# Design review: an antibody Fv against HigA

The starting design was a 224-residue antibody Fv, and it had no reliably modelled position on its target, the bacterial killer suppression protein HigA. All structures and binding outcomes here came from computational prediction, and none was measured.

Target sequence: MDIVFESSKFEEECNNQRLLVKNHGADRAKRIRKRLDHLRYYANVLEDMRNLPGRCHELIHDRAGQLALDLDHPYRLIFEPADESIPTKSDGGLDWNQVTAVRIIGVENYHGK

Starting design: VH: EVQLQQSGAELVKPGASVKLSCTASGFTFTSYYMHWVKQRPEQGLEWIGRIYSGNGKTKYDPKFQGKATITADTSSNSAYLQLSSLTSEDTAVYYCSRWENKSGRDYWGQGTLVTVSA VL: DIQMTQSPSSLSASLGGKVTITCKASQDISDLLAWYQHKPGKGPRLLIHYANRLQPGIPSRFSGSGSGRDYSFSISNLEPEDIATYYCLQLYQGYTFGGGTKLEIK

Predicted structure:
């Protein structure tokens, strides 16, 4: 699916293996790259991520509208739908079968949330 | 029960076109990808392409662009594969398939034999 | 285009034995590899996705491993029902099947 980055700094890191490893360590950098590869190349809609490692899930409360993919504990990759109109089901929930673009927000330690 | 029922065998001449059908039942047709796969006699499998039945978006293997056209009709719960400008290389069994992402289970039709003979 | 080289093309083994099939991708495919079983007169059956995740209802004697470009599939305790052709499938960029491995049990 289509991927855009909220942060040009993080985008630069993800496009430079040495910088990504420098800022996140080898294990986390490998996981970040794998999650991004799956979003970019494997998934056509967000629903496709349910069959892969990383426990793709929606965040709640003050983070509602964002999603997470697990990295090395306690870190996760945070992103959100980037479709022009956010697709919803009849019950108002996010329609994962219609999300075709995502915006990458960054890496987060979920002990801080 | 999930079922994919494919149309019957075809015997066609070189240069003609053929349109194969795959009728779905037992699931919400508009919520799944429908894939088409080619198996040549005594040979392996080749992915042709897919359609998301809910929005009509398609993707093809580059080898089949211009050869294959995949469509869906939500009123009949059917996916279609049209093959144009047929040659002997198009003689094969053609399968339709649905991949169920949540369960990790897929379902396949019985296959349709297309024979291209002068 | 991603090419998949599957080995061997055919294989003969005894009941209760173990076999191993390999697939090599022309590039890193980030573990996006599946293994299929195909029997004559039936559609293919998904056994393993994401290189090593066994599908629901598939016996644990089937297993997958590998990463990057190099992937393996094994069947232990071979049974008569395992007579089939087996395929790997890359899902990284488009979809490419390996050439297949015809398994016979003697």

HC and LC denote the Fv's heavy and light chains, each numbered sequentially rather than by an antibody convention. Each mutant was built on the running best and compared with it.

## HC R50P, HC Y52K and LC Y50Q

Weaker binding was computed for HC R50P, HC Y52K and LC Y50Q. The mutant put a rigid proline and a charged lysine into CDR-H2 and removed an aromatic ring from CDR-L2. Neither it nor the starting design docked convincingly, so contacts could not explain the decline.

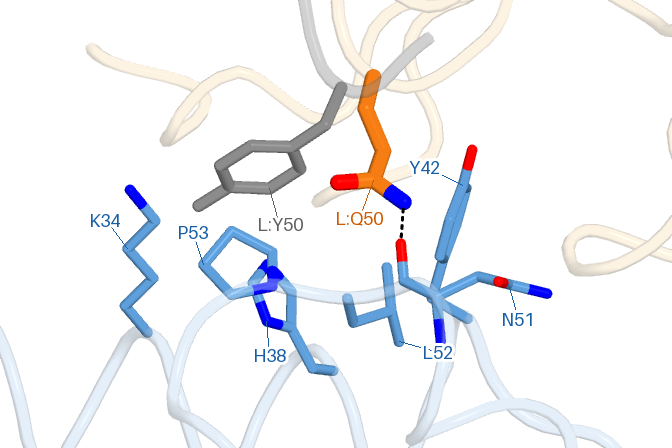
LC Y50Q with target K34, H38, Y42, N51, L52 and P53, showing the old side chain in gray, the new one in orange and the target's residues in blue. Dashes in these pictures mark polar contacts in a single prediction; the description keeps to bonds found in a majority of the models.

## HC Y33K and LC L32E

HC Y33K with LC L32E was a probable impairment. Charged side chains replaced an aromatic in CDR-H1 and an aliphatic in CDR-L1. Charges are costly to bury without partners, but the placement stayed too uncertain to test that explanation.

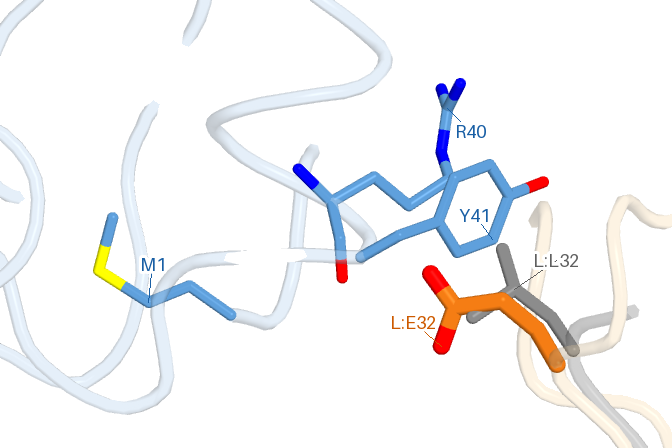
LC L32E with target M1, R40 and Y41, the old binder overlaid on the new pose.

## HC N101E, HC K102S and LC Y92W

The predicted effect of HC N101E, HC K102S and LC Y92W was unfavorable for binding. CDR-H3 became more acidic and CDR-L3 gained a larger ring, yet no dependable interface emerged.

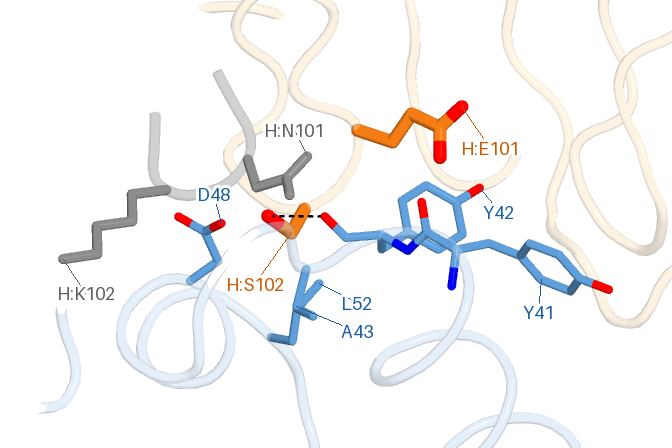
HC K102S and N101E with target Y41, Y42, A43, D48 and L52, the old binder overlaid on the new pose.

## HC R50K and HC N101D

For HC R50K and HC N101D, the computed result was weaker binding. The first kept a positive charge in CDR-H2, and the second turned a CDR-H3 amide into an acid of similar size. The pose remained unresolved.

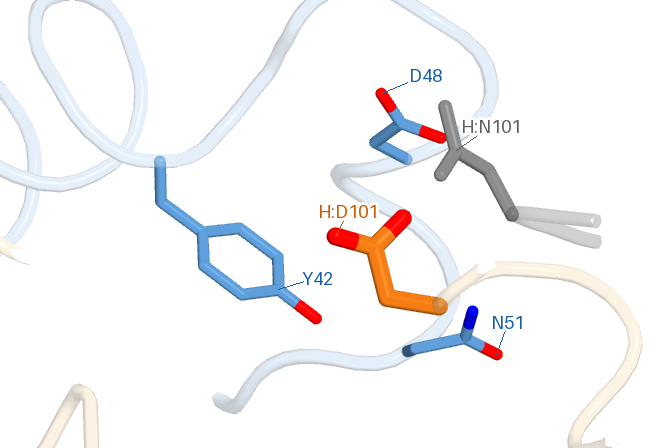
HC N101D with target Y42, D48 and N51, the old binder overlaid on the new pose.

## LC S30D, LC D31T and LC Y50W

LC S30D, D31T and Y50W probably impaired binding in the model. They shifted an acid one position along CDR-L1 and enlarged a CDR-L2 aromatic. Again there were no trustworthy contacts to interpret.

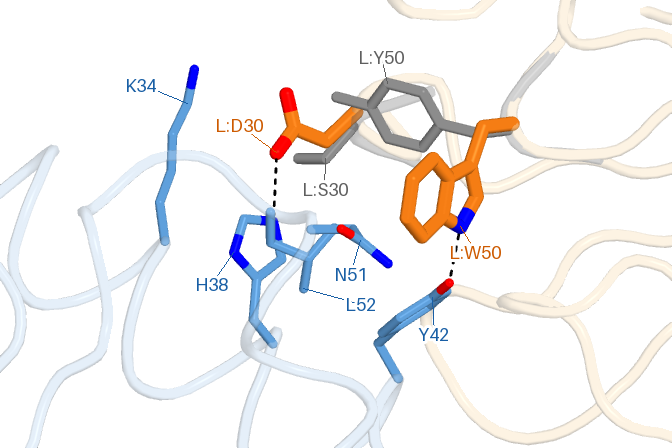
LC Y50W and S30D with target K34, H38, Y42, N51 and L52, the old binder overlaid on the new pose.

## HC K102E and LC A51S

HC K102E with LC A51S was predicted to be unfavorable. Reversing a CDR-H3 charge and adding a CDR-L2 hydroxyl left the Fv without a settled position, and the starting design remained the running best.

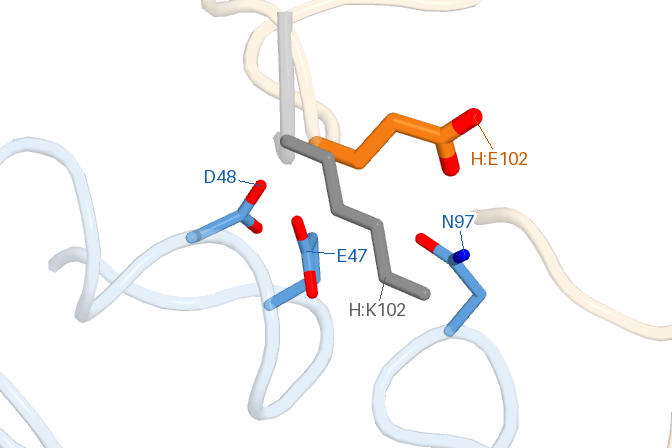
HC K102E with target E47, D48 and N97, the old binder overlaid on the new pose.

## HC G54V, HC G104A and LC R53Y

Much tighter binding was computed for HC G54V, HC G104A and LC R53Y. A well-defined pose appeared. HC V54 in CDR-H2 rested against target loop residues N97 and Q98, LC Y53 in CDR-L2 lay against target P53, and HC A104 in CDR-H3 only grazed target N51.

Valine supplies nonpolar surface that glycine lacks, and aromatic rings pair well with proline. Replacing glycines may also have stiffened the loops. No mutation could be credited alone, and all three were carried forward in the new running best.

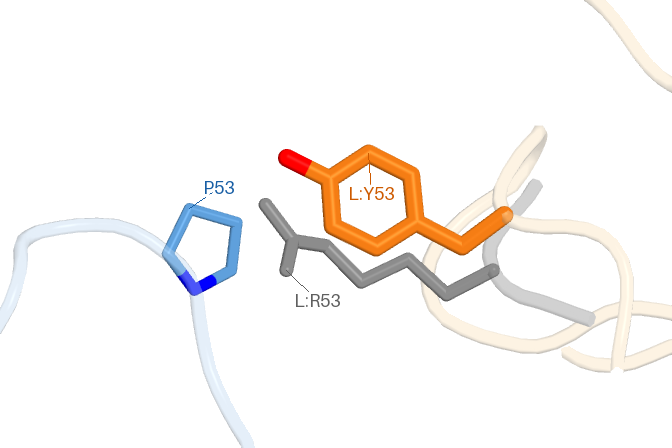
LC R53Y with target P53.

## HC Y33T, LC Y50R and LC Y92W

HC Y33T, LC Y50R and LC Y92W amounted to a large probable impairment. HC Y33 had hydrogen-bonded to target N44 and D48 while leaning on the latter. LC Y50 had covered target H38, L52 and P53, and LC Y92 had met target D37 and Y41.

With these tyrosines replaced, the pose was no longer credible. Threonine may have been too short, arginine too polar or tryptophan too bulky, but their effects could not be separated.

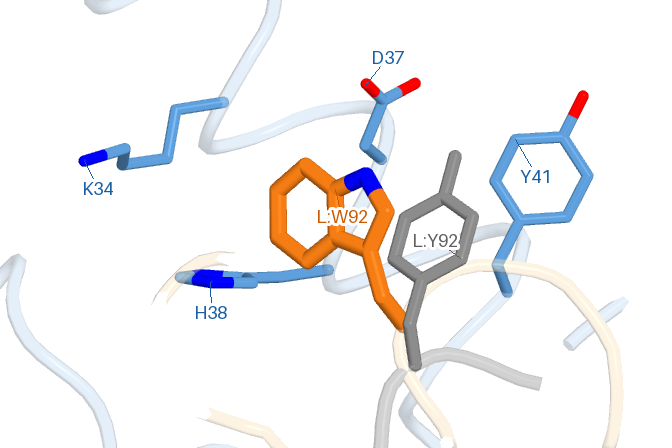
LC Y92W with target K34, D37, H38 and Y41.

## HC T30D and HC V54Y

The modelled effect of HC T30D and HC V54Y was unfavorable. HC position 30, in CDR-H1, made no lasting contact in either form. HC Y54 kept the valine's contacts with target N97 and Q98 and added a hydrogen bond to target D95. HC W99 and N101 also gained contacts with target N51. These gains did not explain the result, and the mutant was set aside.

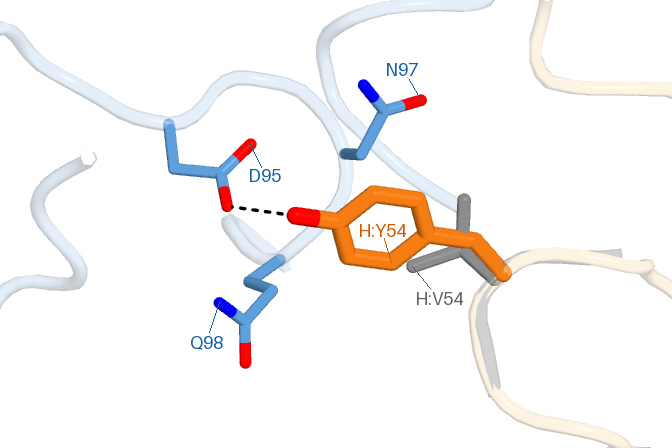
HC V54Y with target D95, N97 and Q98.

## HC Y33R, HC K59E and HC E100R

Computed binding was far weaker with HC Y33R, K59E and E100R, and the pose became unreliable. HC K59 and E100 had only brushed target N44 and N51, respectively, whereas HC Y33 had bonded to target N44 and D48. Losing that tyrosine was a plausible cause, as in HC Y33T, although the two charge reversals could also have contributed.

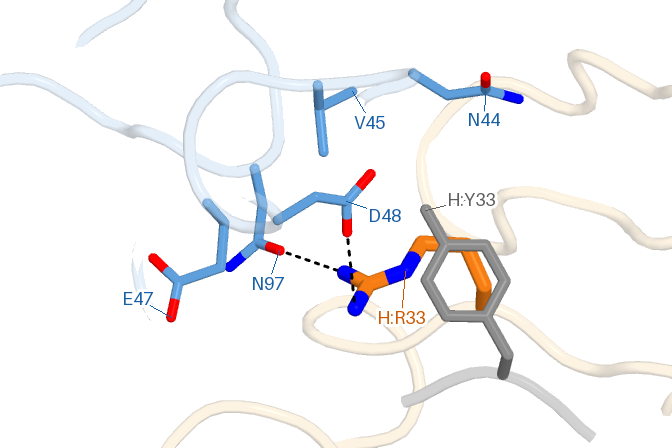
HC Y33R with target N44, V45, E47, D48 and N97.

## HC T30D and LC Q93G

HC T30D with LC Q93G was a probable improvement. LC Q93 in CDR-L3 had made only glancing contact with target Y41, while the glycine formed a hydrogen bond with it, backbone to backbone. Glycine's flexibility and lack of a side chain may have let the loop approach more closely.

HC D30 again had no persistent partner, which made the glycine the likelier contributor, though it was never tested alone. Both mutations entered the running best.

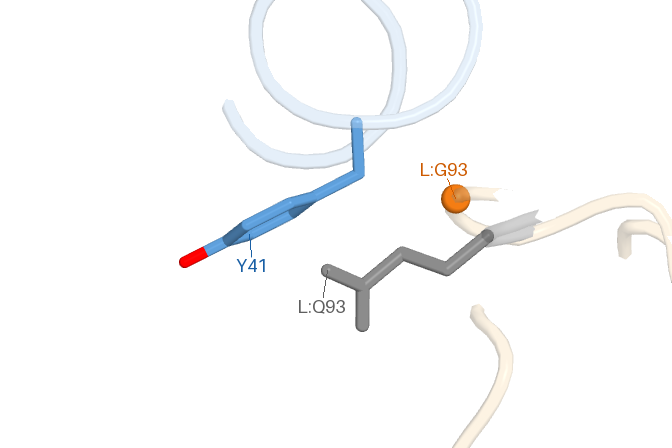
LC Q93G with target Y41.

## HC V54I, HC W99H and LC Y50D

The predicted effect of HC V54I, HC W99H and LC Y50D was strongly unfavorable. LC D50 formed a salt bridge with target K34 and still met target P53, but gave up the tyrosine's contacts with target H38 and L52. HC I54 kept target N97 but lost Q98, and HC H99 hydrogen-bonded to target N51 where the tryptophan had rested against it.

Elsewhere, LC H49 and G93 lost their bonds to the target backbone, and HC N101 lost packing against target D48. LC S30 and D31 gained packing against target D37 and K34, respectively. The new contacts apparently could not repay the losses.

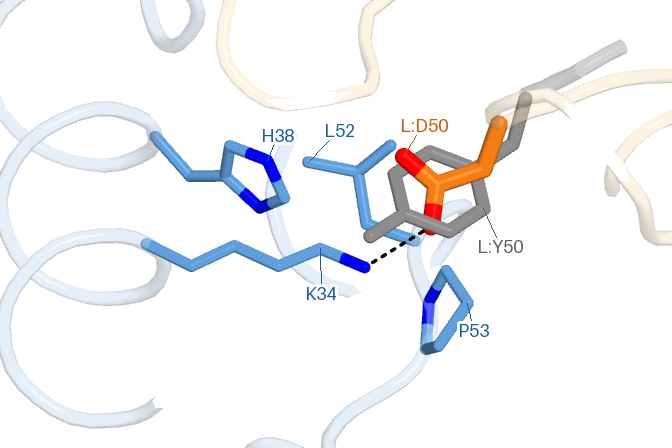
LC Y50D with target K34, H38, L52 and P53.

## HC R50K and LC Y92P

HC R50K and LC Y92P gave much weaker computed binding. The lysine preserved the arginine's hydrogen bond to target N44. The proline, however, lost the tyrosine's contact with target D37 and scarcely reached target Y41. This pointed toward the missing ring or a constrained CDR-L3 backbone, without clearing the lysine.

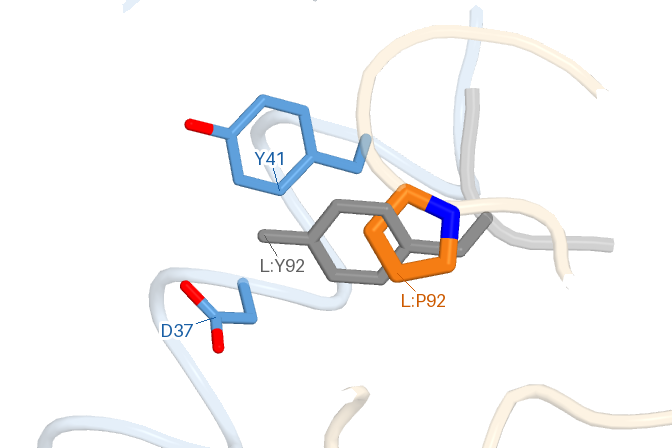
LC Y92P with target D37 and Y41.

## LC Y50W and LC Y92V

LC Y50W with LC Y92V was a probable impairment. The tryptophan kept target L52 and P53 but exchanged H38 for N51, and the valine held target Y41 without reaching D37.

Contacts were also lost between HC V54 and target Q98, LC L32 and target L52, and LC H49 and the target N51 backbone. HC A104 and LC S30 gained packing against target N51 and D37, respectively. The altered side-chain sizes may have shifted the whole fit.

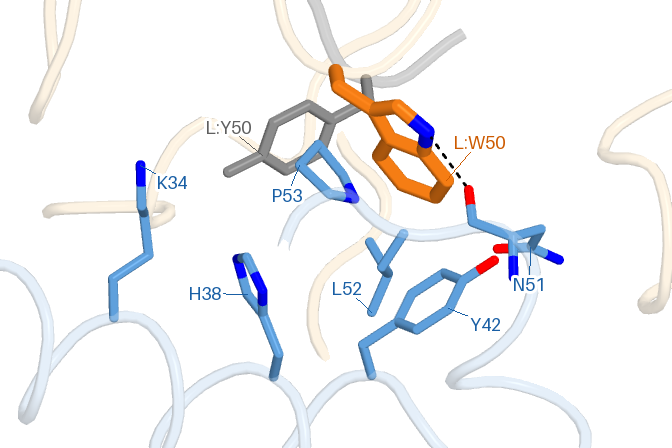
LC Y50W with target K34, H38, Y42, N51, L52 and P53.

## HC V54G and LC S30T

HC V54G with LC S30T was predicted to be highly unfavorable. LC T30 kept its backbone bond to target H38 and added another hydrogen bond there, but traded the serine's bond to target D37 for packing.

Restoring glycine at HC 54 removed the contacts with target N97 and Q98. HC Y33 also lost its bond to target N44 and its packing on target D48, while HC Y52 left target V45. The valine may therefore have helped seat the heavy chain, although the threonine's share was unknown.

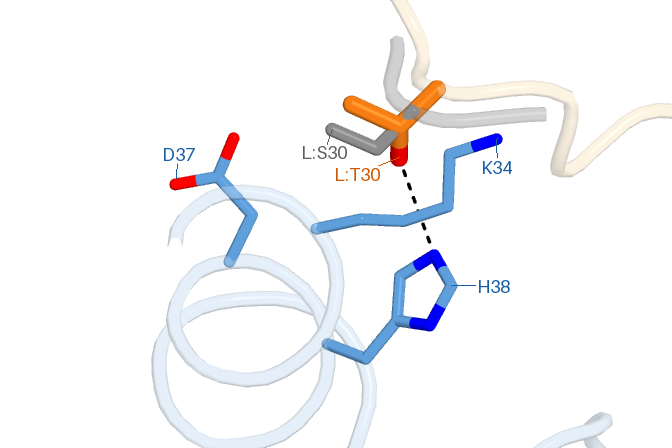
LC S30T with target K34, D37 and H38.

## The overall best design

The best design carried HC T30D, G54V and G104A with LC R53Y and Q93G. It had a confidently modelled interface and was predicted to bind far better than the start.

Final design: VH: EVQLQQSGAELVKPGASVKLSCTASGFTFDSYYMHWVKQRPEQGLEWIGRIYSVNGKTKYDPKFQGKATITADTSSNSAYLQLSSLTSEDTAVYYCSRWENKSARDYWGQGTLVTVSA VL: DIQMTQSPSSLSASLGGKVTITCKASQDISDLLAWYQHKPGKGPRLLIHYANYLQPGIPSRFSGSGSGRDYSFSISNLEPEDIATYYCLQLYGGYTFGGGTKLEIK

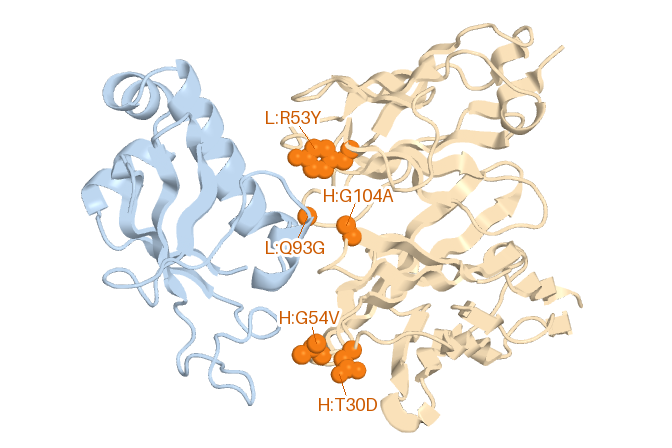
The whole final complex, with the target in pale blue, the binder in pale orange and side chains that differ from the start as orange spheres.

## What the predictions favored on HigA

On the light chain, the predictions favored aromatic and aliphatic packing: LC Y50 and Y53 at target P53, LC L32 against target H38, Y42 and L52, LC L91 at target Y42, and LC Y92 across target D37 and Y41. Glycine at LC 93 allowed a backbone bond to target Y41. Polar support came from LC S30 at target D37 and H38, a salt bridge from LC D31 to target K34, and framework LC H49 at target N51.

On the heavy chain, they favored hydrogen-bonding side chains at HC Y33, R50 and N101, which together engaged target N44 and D48. HC W99 lay against target N51, HC K102 against target E47, and HC Y52 linked target V45 and N97. A compact valine at HC 54 suited target N97 and Q98, and mutants with glycine, isoleucine or tyrosine there all fared worse.

The predictions argued against replacing HC Y33, LC Y50 or LC Y92, and against giving up established packing for a new salt bridge or hydrogen bond. Since every mutant combined mutations, these preferences remained inferences about individual positions.